# Minibinder mutations against an Acidobacteriota lipoyl-binding domain-containing protein

An arginine on a target loop, ringed by acidic binder side chains, was the most distinctive residue of the site. The target was a lipoyl-binding domain-containing protein from Acidobacteriota, possibly a single domain of it. All structures and binding effects were computed, not measured.

Target sequence: MLKVKAWLTHKGVRKAPMHSGYRPAAFFFPDHPTSAAIRLLDREELLPGERAIVEIMPVSESLVGNPSPGTIVKIGESPRHIVGQLEIIEVIRTPF

Starting binder sequence: SELDELAEEIIYRIMKTILDIILREAKENGLDKEDIREKRFQAWVILYQILYEAGASPELFKVMWKVNDRLEDEIDELQ

This is the structural model for those sequences.
């Protein structure tokens, strides 16, 4: 199982808050997005301009790679509408 | 190529059908343009991931992105 812990910044391009279960595309690789579910750990919603630590559960492990801590990953509703960013804290791989 | 043009038409028709369903839901439930973009792109990314796992060629992914651009243009032009 793959989880990614990161700082999520809501850049305010989208006016709506982000909630747990939000599934933007994450661009760990610029040309190969993966759908990734976001789970807020300390709040019910993340407002425009806010930043919080989240867990991300990407759909495709191969489209995550092994990003270093501090790597910036864009998230968006399309390449034209990047709505936030992730700053990677750690990638958590657990055997099943 | 002729195969690329066929693939583009097939992918576009699938994604356009999904977009039309989203647009109907948006009208019924008062969803805005941001919601339409999000739901449409989510569907496209799922198809992308399916093709990626199936080992699709780089040419097919170029077609996927071309279809994405067409759909984004259509959404941007909504009133």
């Amino acid at each position: 199982m793959l989880k990614v812990k990161a700082w999520l910044t809501h850049k305010g391009v989208r006016k709506a808050p982000m909630h747990s279960g939000y599934r933007p595309a994450a661009f760990f690789f610029p040309d190969h997005p993966t759908s990734a579910a976001i789970r807020l750990l300390d709040r019910e919603e993340l407002l425009p301009g806010e930043r919080a630590i989240v867990e991300i559960m990407p759909v495709s492990e191969s489209l995550v790679g092994n990003p270093s801590p501090g790597t910036i990953v864009k998230i968006g509703e399309s390449p034209r509408h990047i709505v936030g960013q992730l700053e990677i804290i750690e990638v958590i791989r657990t055997p099943f | 190529s002729e195969l690329d043009e066929l693939a583009e038409e097939i992918i576009y028709r699938i994604m356009k059908t999904i977009l039309d369903i989203i647009l109907r839901e948006a009208k019924e439930n008062g969803l805005d343009k941001e919601d339409i973009r999000e739901k449409r792109f989510q569907a496209w990314v799922i198809l992308y991931q399916i093709l990626y796992e199936a080992g699709a060629s780089p040419e097919l992914f170029k077609v996927m992105w071309k279809v994405n651009d067409r759909l984004e243009d259509e959404i941007d032009e909504l009133q």

That arginine was target R80. The 79-residue binder met it with helix 3 and laid helix 2 across the neighboring loops and strands. Each candidate carried binder mutations made on the current lead, initially the starting design, and was compared with it.

## 1. R37N, V45Q, Q49S and E72F

R37 had hydrogen-bonded to target H81, V45 and Q49 had met the target's P33–S35 loop, and E72 had engaged target S78 and R80. The predicted effect was to reduce binding. No reliable pose emerged, leaving the responsible mutation unidentified.

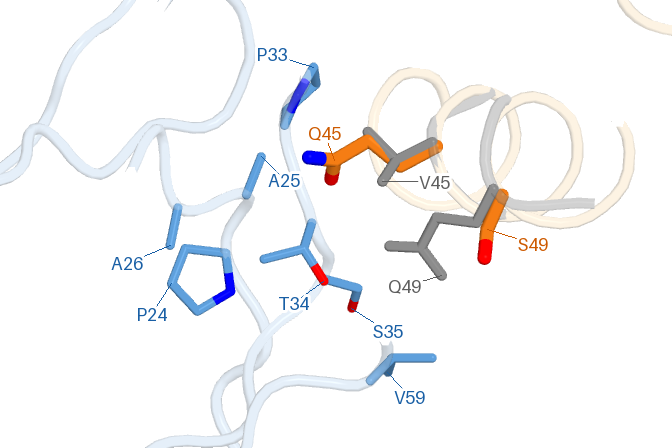
V45Q and Q49S, overlaid on the earlier pose near target P33, T34, S35 and V59, with old side chains gray, new ones orange and target residues blue. The close-ups each come from a single predicted structure, whose polar contacts are dashed; the text goes by what most predictions agree on, which may be fewer bonds.

## 2. R37F and E72P

R37 had bonded to target H81, and E72 had formed a salt bridge with target R80. With these mutations, the binder's predicted hold loosened greatly. Its placement was uncertain. Neither replacement could make those polar bonds, and proline may have distorted helix 3.

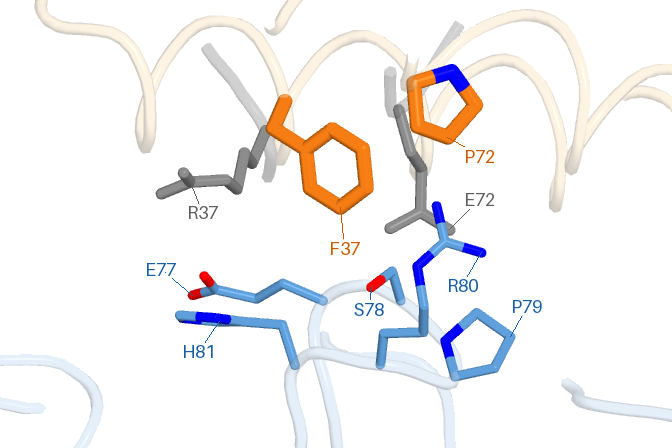
R37F and E72P near target S78, R80 and H81.

## 3. Y52R and E72D

Y52 had rested against target H32 and L63, and E72 against target S78 and R80. The candidate was predicted to bind more loosely. The complex could not be modelled confidently, but a charged arginine may have suited the leucine poorly.

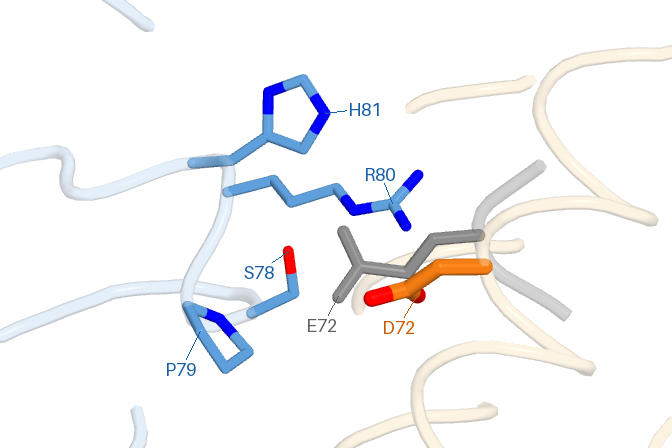
E72D near target S78 and R80.

## 4. F41R and Q42K

F41 had nestled among target A25, F27, E77, S78 and P79, while Q42 had bonded to the backbone of target R23. The pair was a large predicted setback. No dependable pose was found, possibly because arginine brought charge into a largely nonpolar pocket.

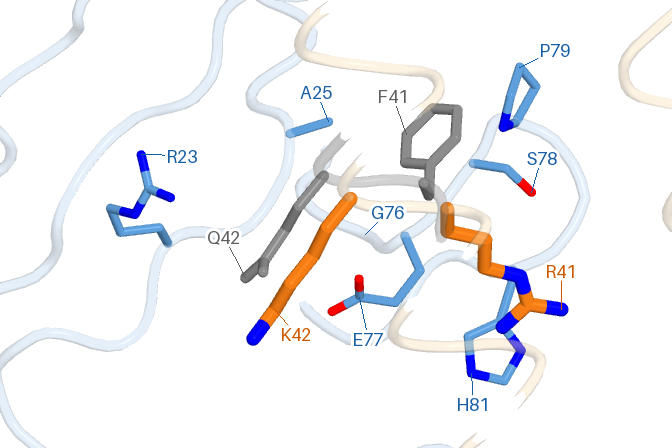
F41R and Q42K near target R23, A25, E77 and P79.

## 5. Q49E and P58Q

Q49 had hydrogen-bonded to target T34 and the S35 backbone and touched V59. P58 had made no steady contact. The predicted effect was to boost binding, and this candidate became the current lead.

E49 kept those interactions and also packed against target T34, while Q58 stayed off the interface. Glutamate may have accepted hydrogen bonds better, or removing proline may have steadied helix 3.

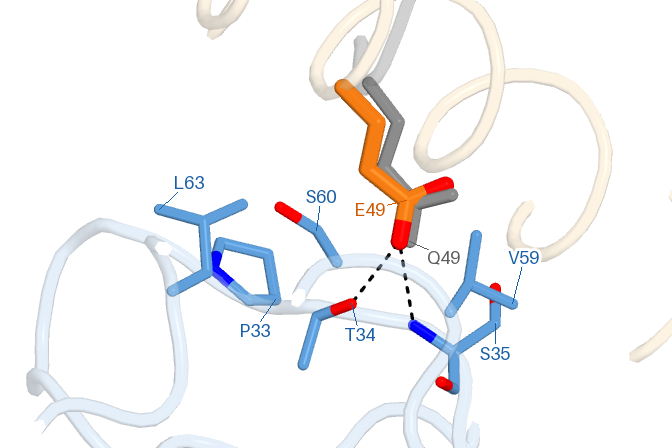
Q49E beside target T34, S35 and V59.

## 6. F41A and W65A

F41 had filled its pocket, and W65 had covered target D31, P33 and P79, bonding to the D31 backbone. With both mutations, the modelled hold loosened. A41 touched only target E77, and A65 had no lasting contact. Losing so much aromatic surface probably outweighed new contacts between binder E34 and target R14 and K15.

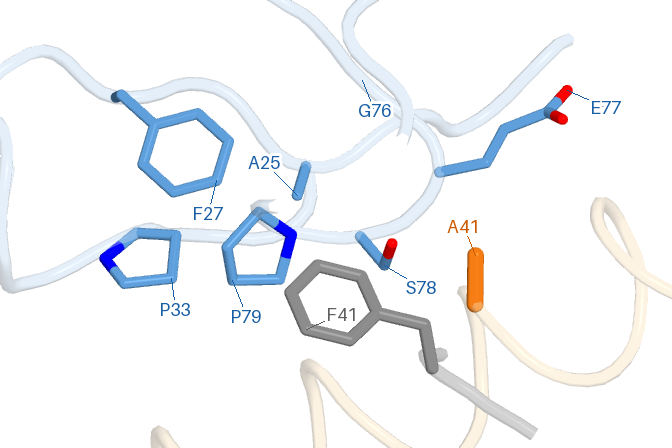
F41A near target A25, F27, E77 and P79.

## 7. E34K, D35E, E38R and E72K

D35 and E38 had formed salt bridges with target R14, and E72 with target R80. E34 and E38 had also lain near the like-charged target E77. The candidate was expected to bind far more loosely. Its pose was unresolved, and the added positive charges may have been repelled by the target's arginines.

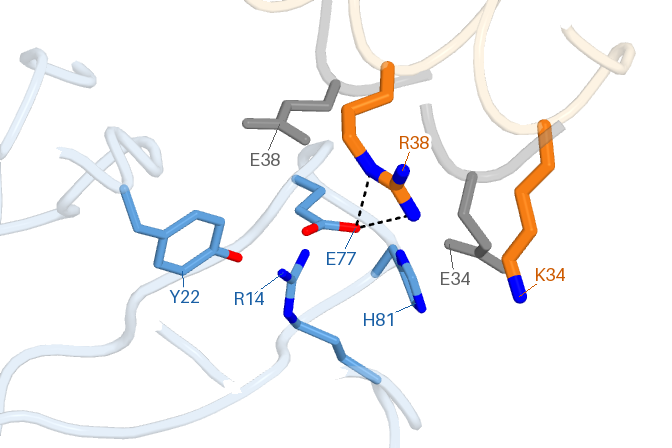
E38R and E34K near target R14 and E77.

## 8. L6E and E38A

L6, on helix 1, had made no steady contact. E38 had paired with target R14 but also pressed against target E77. These mutations were a predicted improvement and were carried forward.

A38 still touched target E77, binder E34 regained an earlier contact with target R14, and E6 stayed clear. Relieving repulsion from E77 may have been worth more than the lost salt bridge, although L6E could also have contributed.

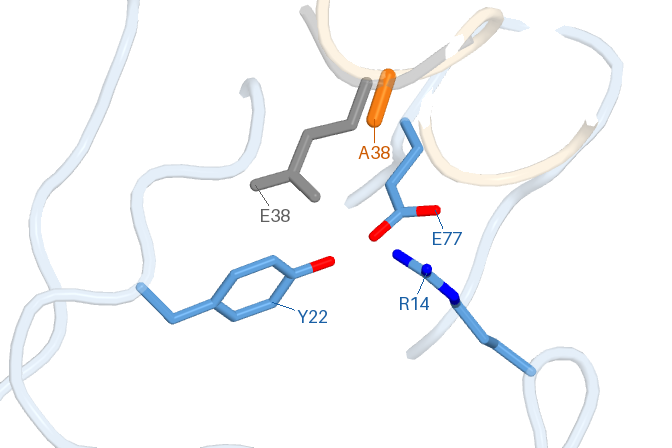
E38A beside target R14 and E77.

## 9. Q42R and V45T

Q42 had grazed target R23, and V45 had packed against target P33 and T34. The computed effect was to reduce binding. R42 only brushed target R23 and S35, and T45 kept valine's partners. Placing one arginine near another, or a hydroxyl against proline, may have been unfavorable.

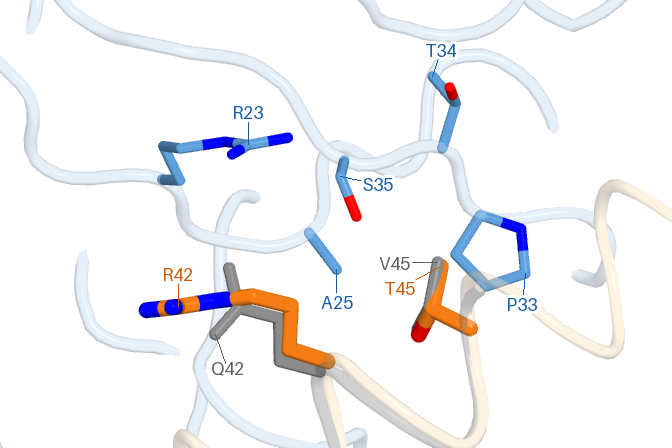
V45T and Q42R near target R23, P33, T34 and S35.

## 10. V45T and E72D

V45 had sat against target P33 and T34, while E72 had bonded to target S78 and leaned on R80. With these mutations, the predicted hold weakened. Both replacements kept their partners, so local contacts did not explain the result, although binder E53 lost a hydrogen bond to target S60.

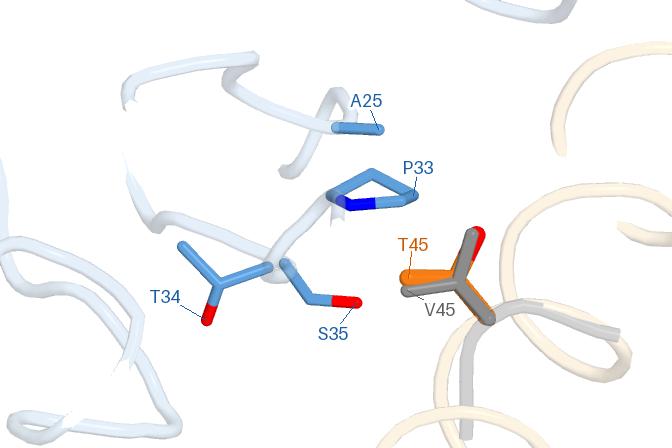
V45T beside target P33 and T34.

## 11. E34G, Y48K, F61Y and D69E

E34 had touched target R14, Y48 had bonded to target H32 and the D31 backbone, and D69 had paired with target R80. F61 had lacked a steady partner. The candidate was predicted to bind less tightly.

K48 kept the H32 bond but lost the ring's packing and the D31 bond. G34 lost target R14, as did binder D35, while E69 kept its salt bridge and Y61 remained unengaged. Either the missing ring or the weakened R14 contact could have been responsible.

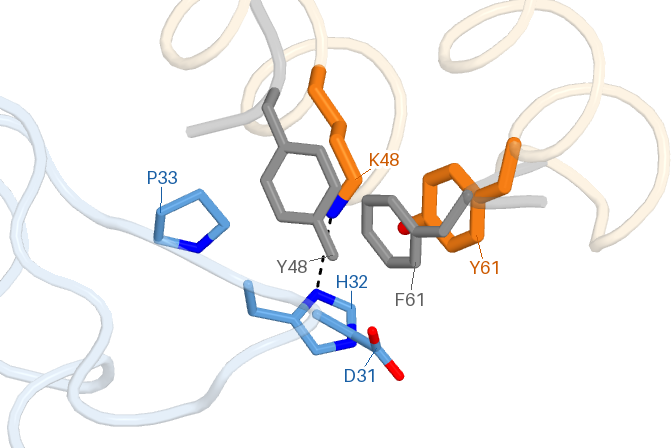
Y48K and F61Y near target D31, H32 and P33.

## 12. I22V, R37N, R40Y and F61I

R37 had packed against target S78 and H81 and bonded to the latter. I22, R40 and F61 had made no steady contacts. The set was a predicted improvement and became the current lead.

N37 kept the H81 bond with a shorter, neutral side chain, and I61 gained packing against target H32. V22 and Y40 stayed off the target. The new packing may have helped, but no mutation was isolated.

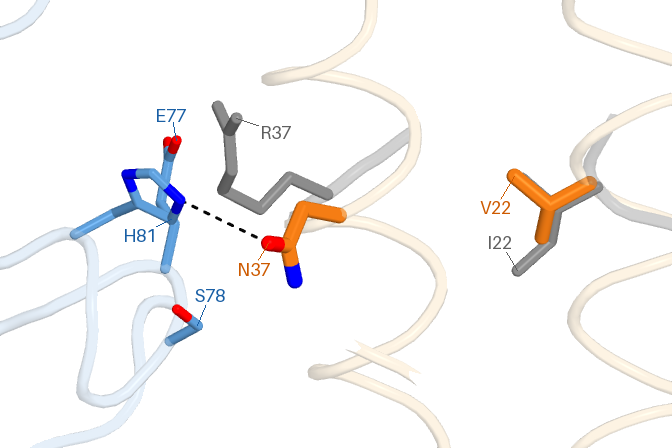
R37N and I22V, with target E77, S78 and H81.

## 13. N37R and V45T

N37 had bonded to target H81, and V45 had touched target P33 and T34. The predicted effect was to reduce binding sharply. R37 touched target S78 but missed H81, T45 lost P33, and binder E72 lost its salt bridge with target R80. Asparagine may have suited this lead better, although V45T confounded the comparison.

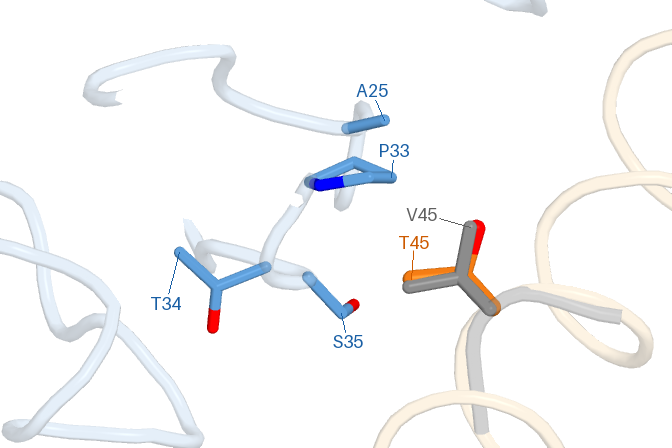
V45T near target P33, T34 and S35.

## 14. R24E and V45T

R24, on helix 1, had made no steady contact, while V45 had rested on target P33 and T34. With this pair, the modelled hold loosened. E24 stayed clear and T45 kept both partners, but binder N37 lost its bond to target H81. Every candidate carrying V45T had fared worse, suggesting a preference for nonpolar valine, though the mutation was never tested alone.

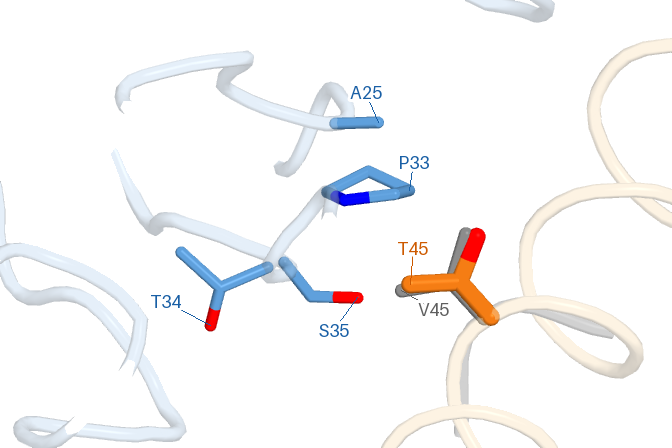
V45T with target A25, P33 and T34.

## 15. K62Q and E72D

K62 had lacked a steady partner, whereas E72 had bonded to target S78 and paired with R80. The candidate was predicted to bind far more loosely. Q62 remained unengaged. D72 retained R80 but lost S78, and binder N37 lost target H81. Aspartate had reached S78 in candidate 10, so its shorter length may have made that bond less dependable without ruling it out.

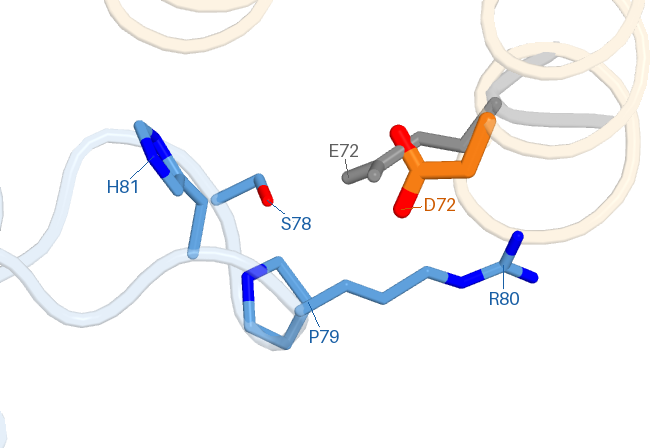
D72, from E72D, near target S78, R80 and H81.

## 16. F41Y, Y52W, W65Y and D73E

F41 had occupied its pocket, Y52 had touched target L63, W65 had covered target D31, P33 and P79, and D73 had paired with target R80. These mutations were a large predicted setback.

Y41 lost target A25 and F27, Y65 kept only the D31 backbone bond, and E73 scarcely reached R80. W52 gained target H32 and S62, apparently too little to compensate. Despite their chemical similarity, the replacements seemed to fit less well overall.

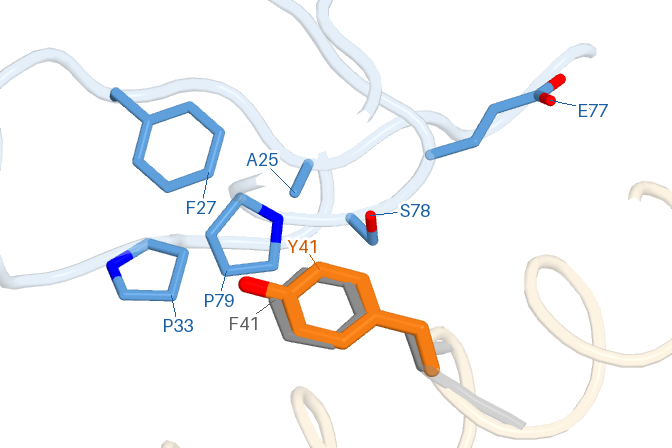
F41Y among target A25, F27, E77, S78 and P79.

## 17. D32E, E49D, E53R and I61M

D32 had grazed target R14, E49 had engaged target T34, S35 and V59, E53 had bonded to target S60 and S62, and I61 had touched target H32. The computed effect was to reduce binding greatly.

D49 bonded to target S60 instead, R53 only skimmed V59 and S60, and E32 and M61 had no steady contacts. Dismantling the glutamates' hydrogen bonds probably contributed.

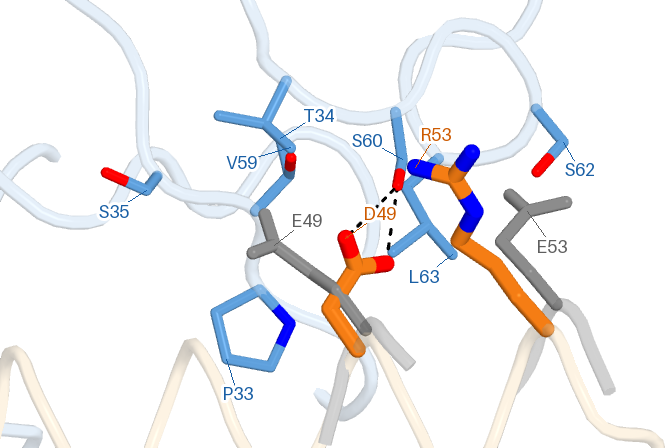
E49D and E53R near target T34, S35, V59, S60 and S62.

## 18. V45N, E49Y, E53H and E72Q

V45 had packed on target P33 and T34, while the glutamates had bonded to target T34, S35, S60, S62, S78 and R80. With these mutations, the predicted hold loosened greatly. No trustworthy pose remained, perhaps because several polar anchors were altered at once.

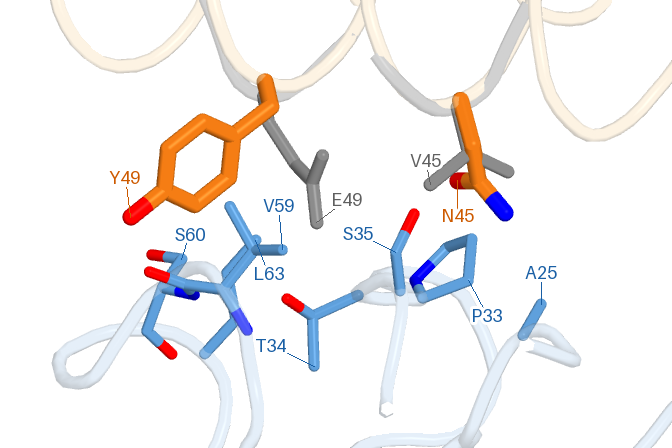
E49Y and V45N, overlaid on the earlier pose near target P33, T34, S35 and V59.

## The final design and what the predictions favored

Candidate 12 was the best overall, with a confidently modelled interface and far better predicted binding than the start. It carried L6E, I22V, R37N, E38A, R40Y, Q49E, P58Q and F61I.

Final binder sequence: SELDEEAEEIIYRIMKTILDIVLREAKENGLDKEDINAKYFQAWVILYEILYEAGASQELIKVMWKVNDRLEDEIDELQ

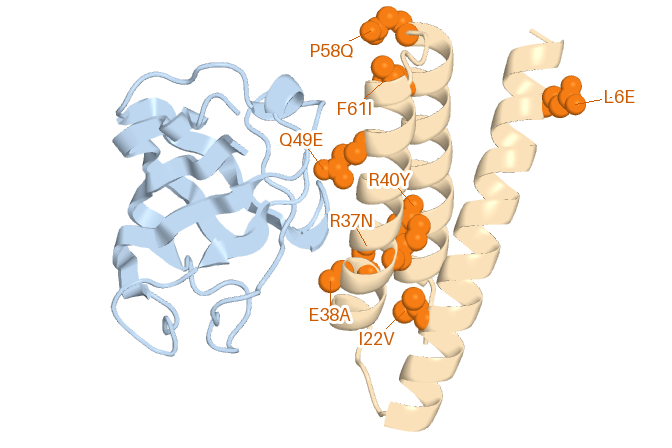
The final complex, with the target pale blue, the binder pale orange and side chains differing from the start as orange spheres.

Because mutations always came in groups, individual preferences remained inferences. The predictions favored an aromatic and nonpolar center: F41 in the pocket formed by target A25, F27 and E77–P79, W65 over target P33 and P79, and V45 against target P33 and T34. Binder Y48 and I61 met target H32, and Y52 met target L63.

Around this center, they favored acidic side chains: D69, E72, D73 and D76 at target R80, D35 at target R14, E49 at target T34 and S35, and E53 at target S60 and S62. Small neutral residues appeared to suit the remaining edge, with A38 beside target E77 and N37 bonding to target H81.

The predictions argued against shrinking or charging the central aromatics, making position 45 polar, shortening E49 or E72, and placing positive charge opposite the target's arginines.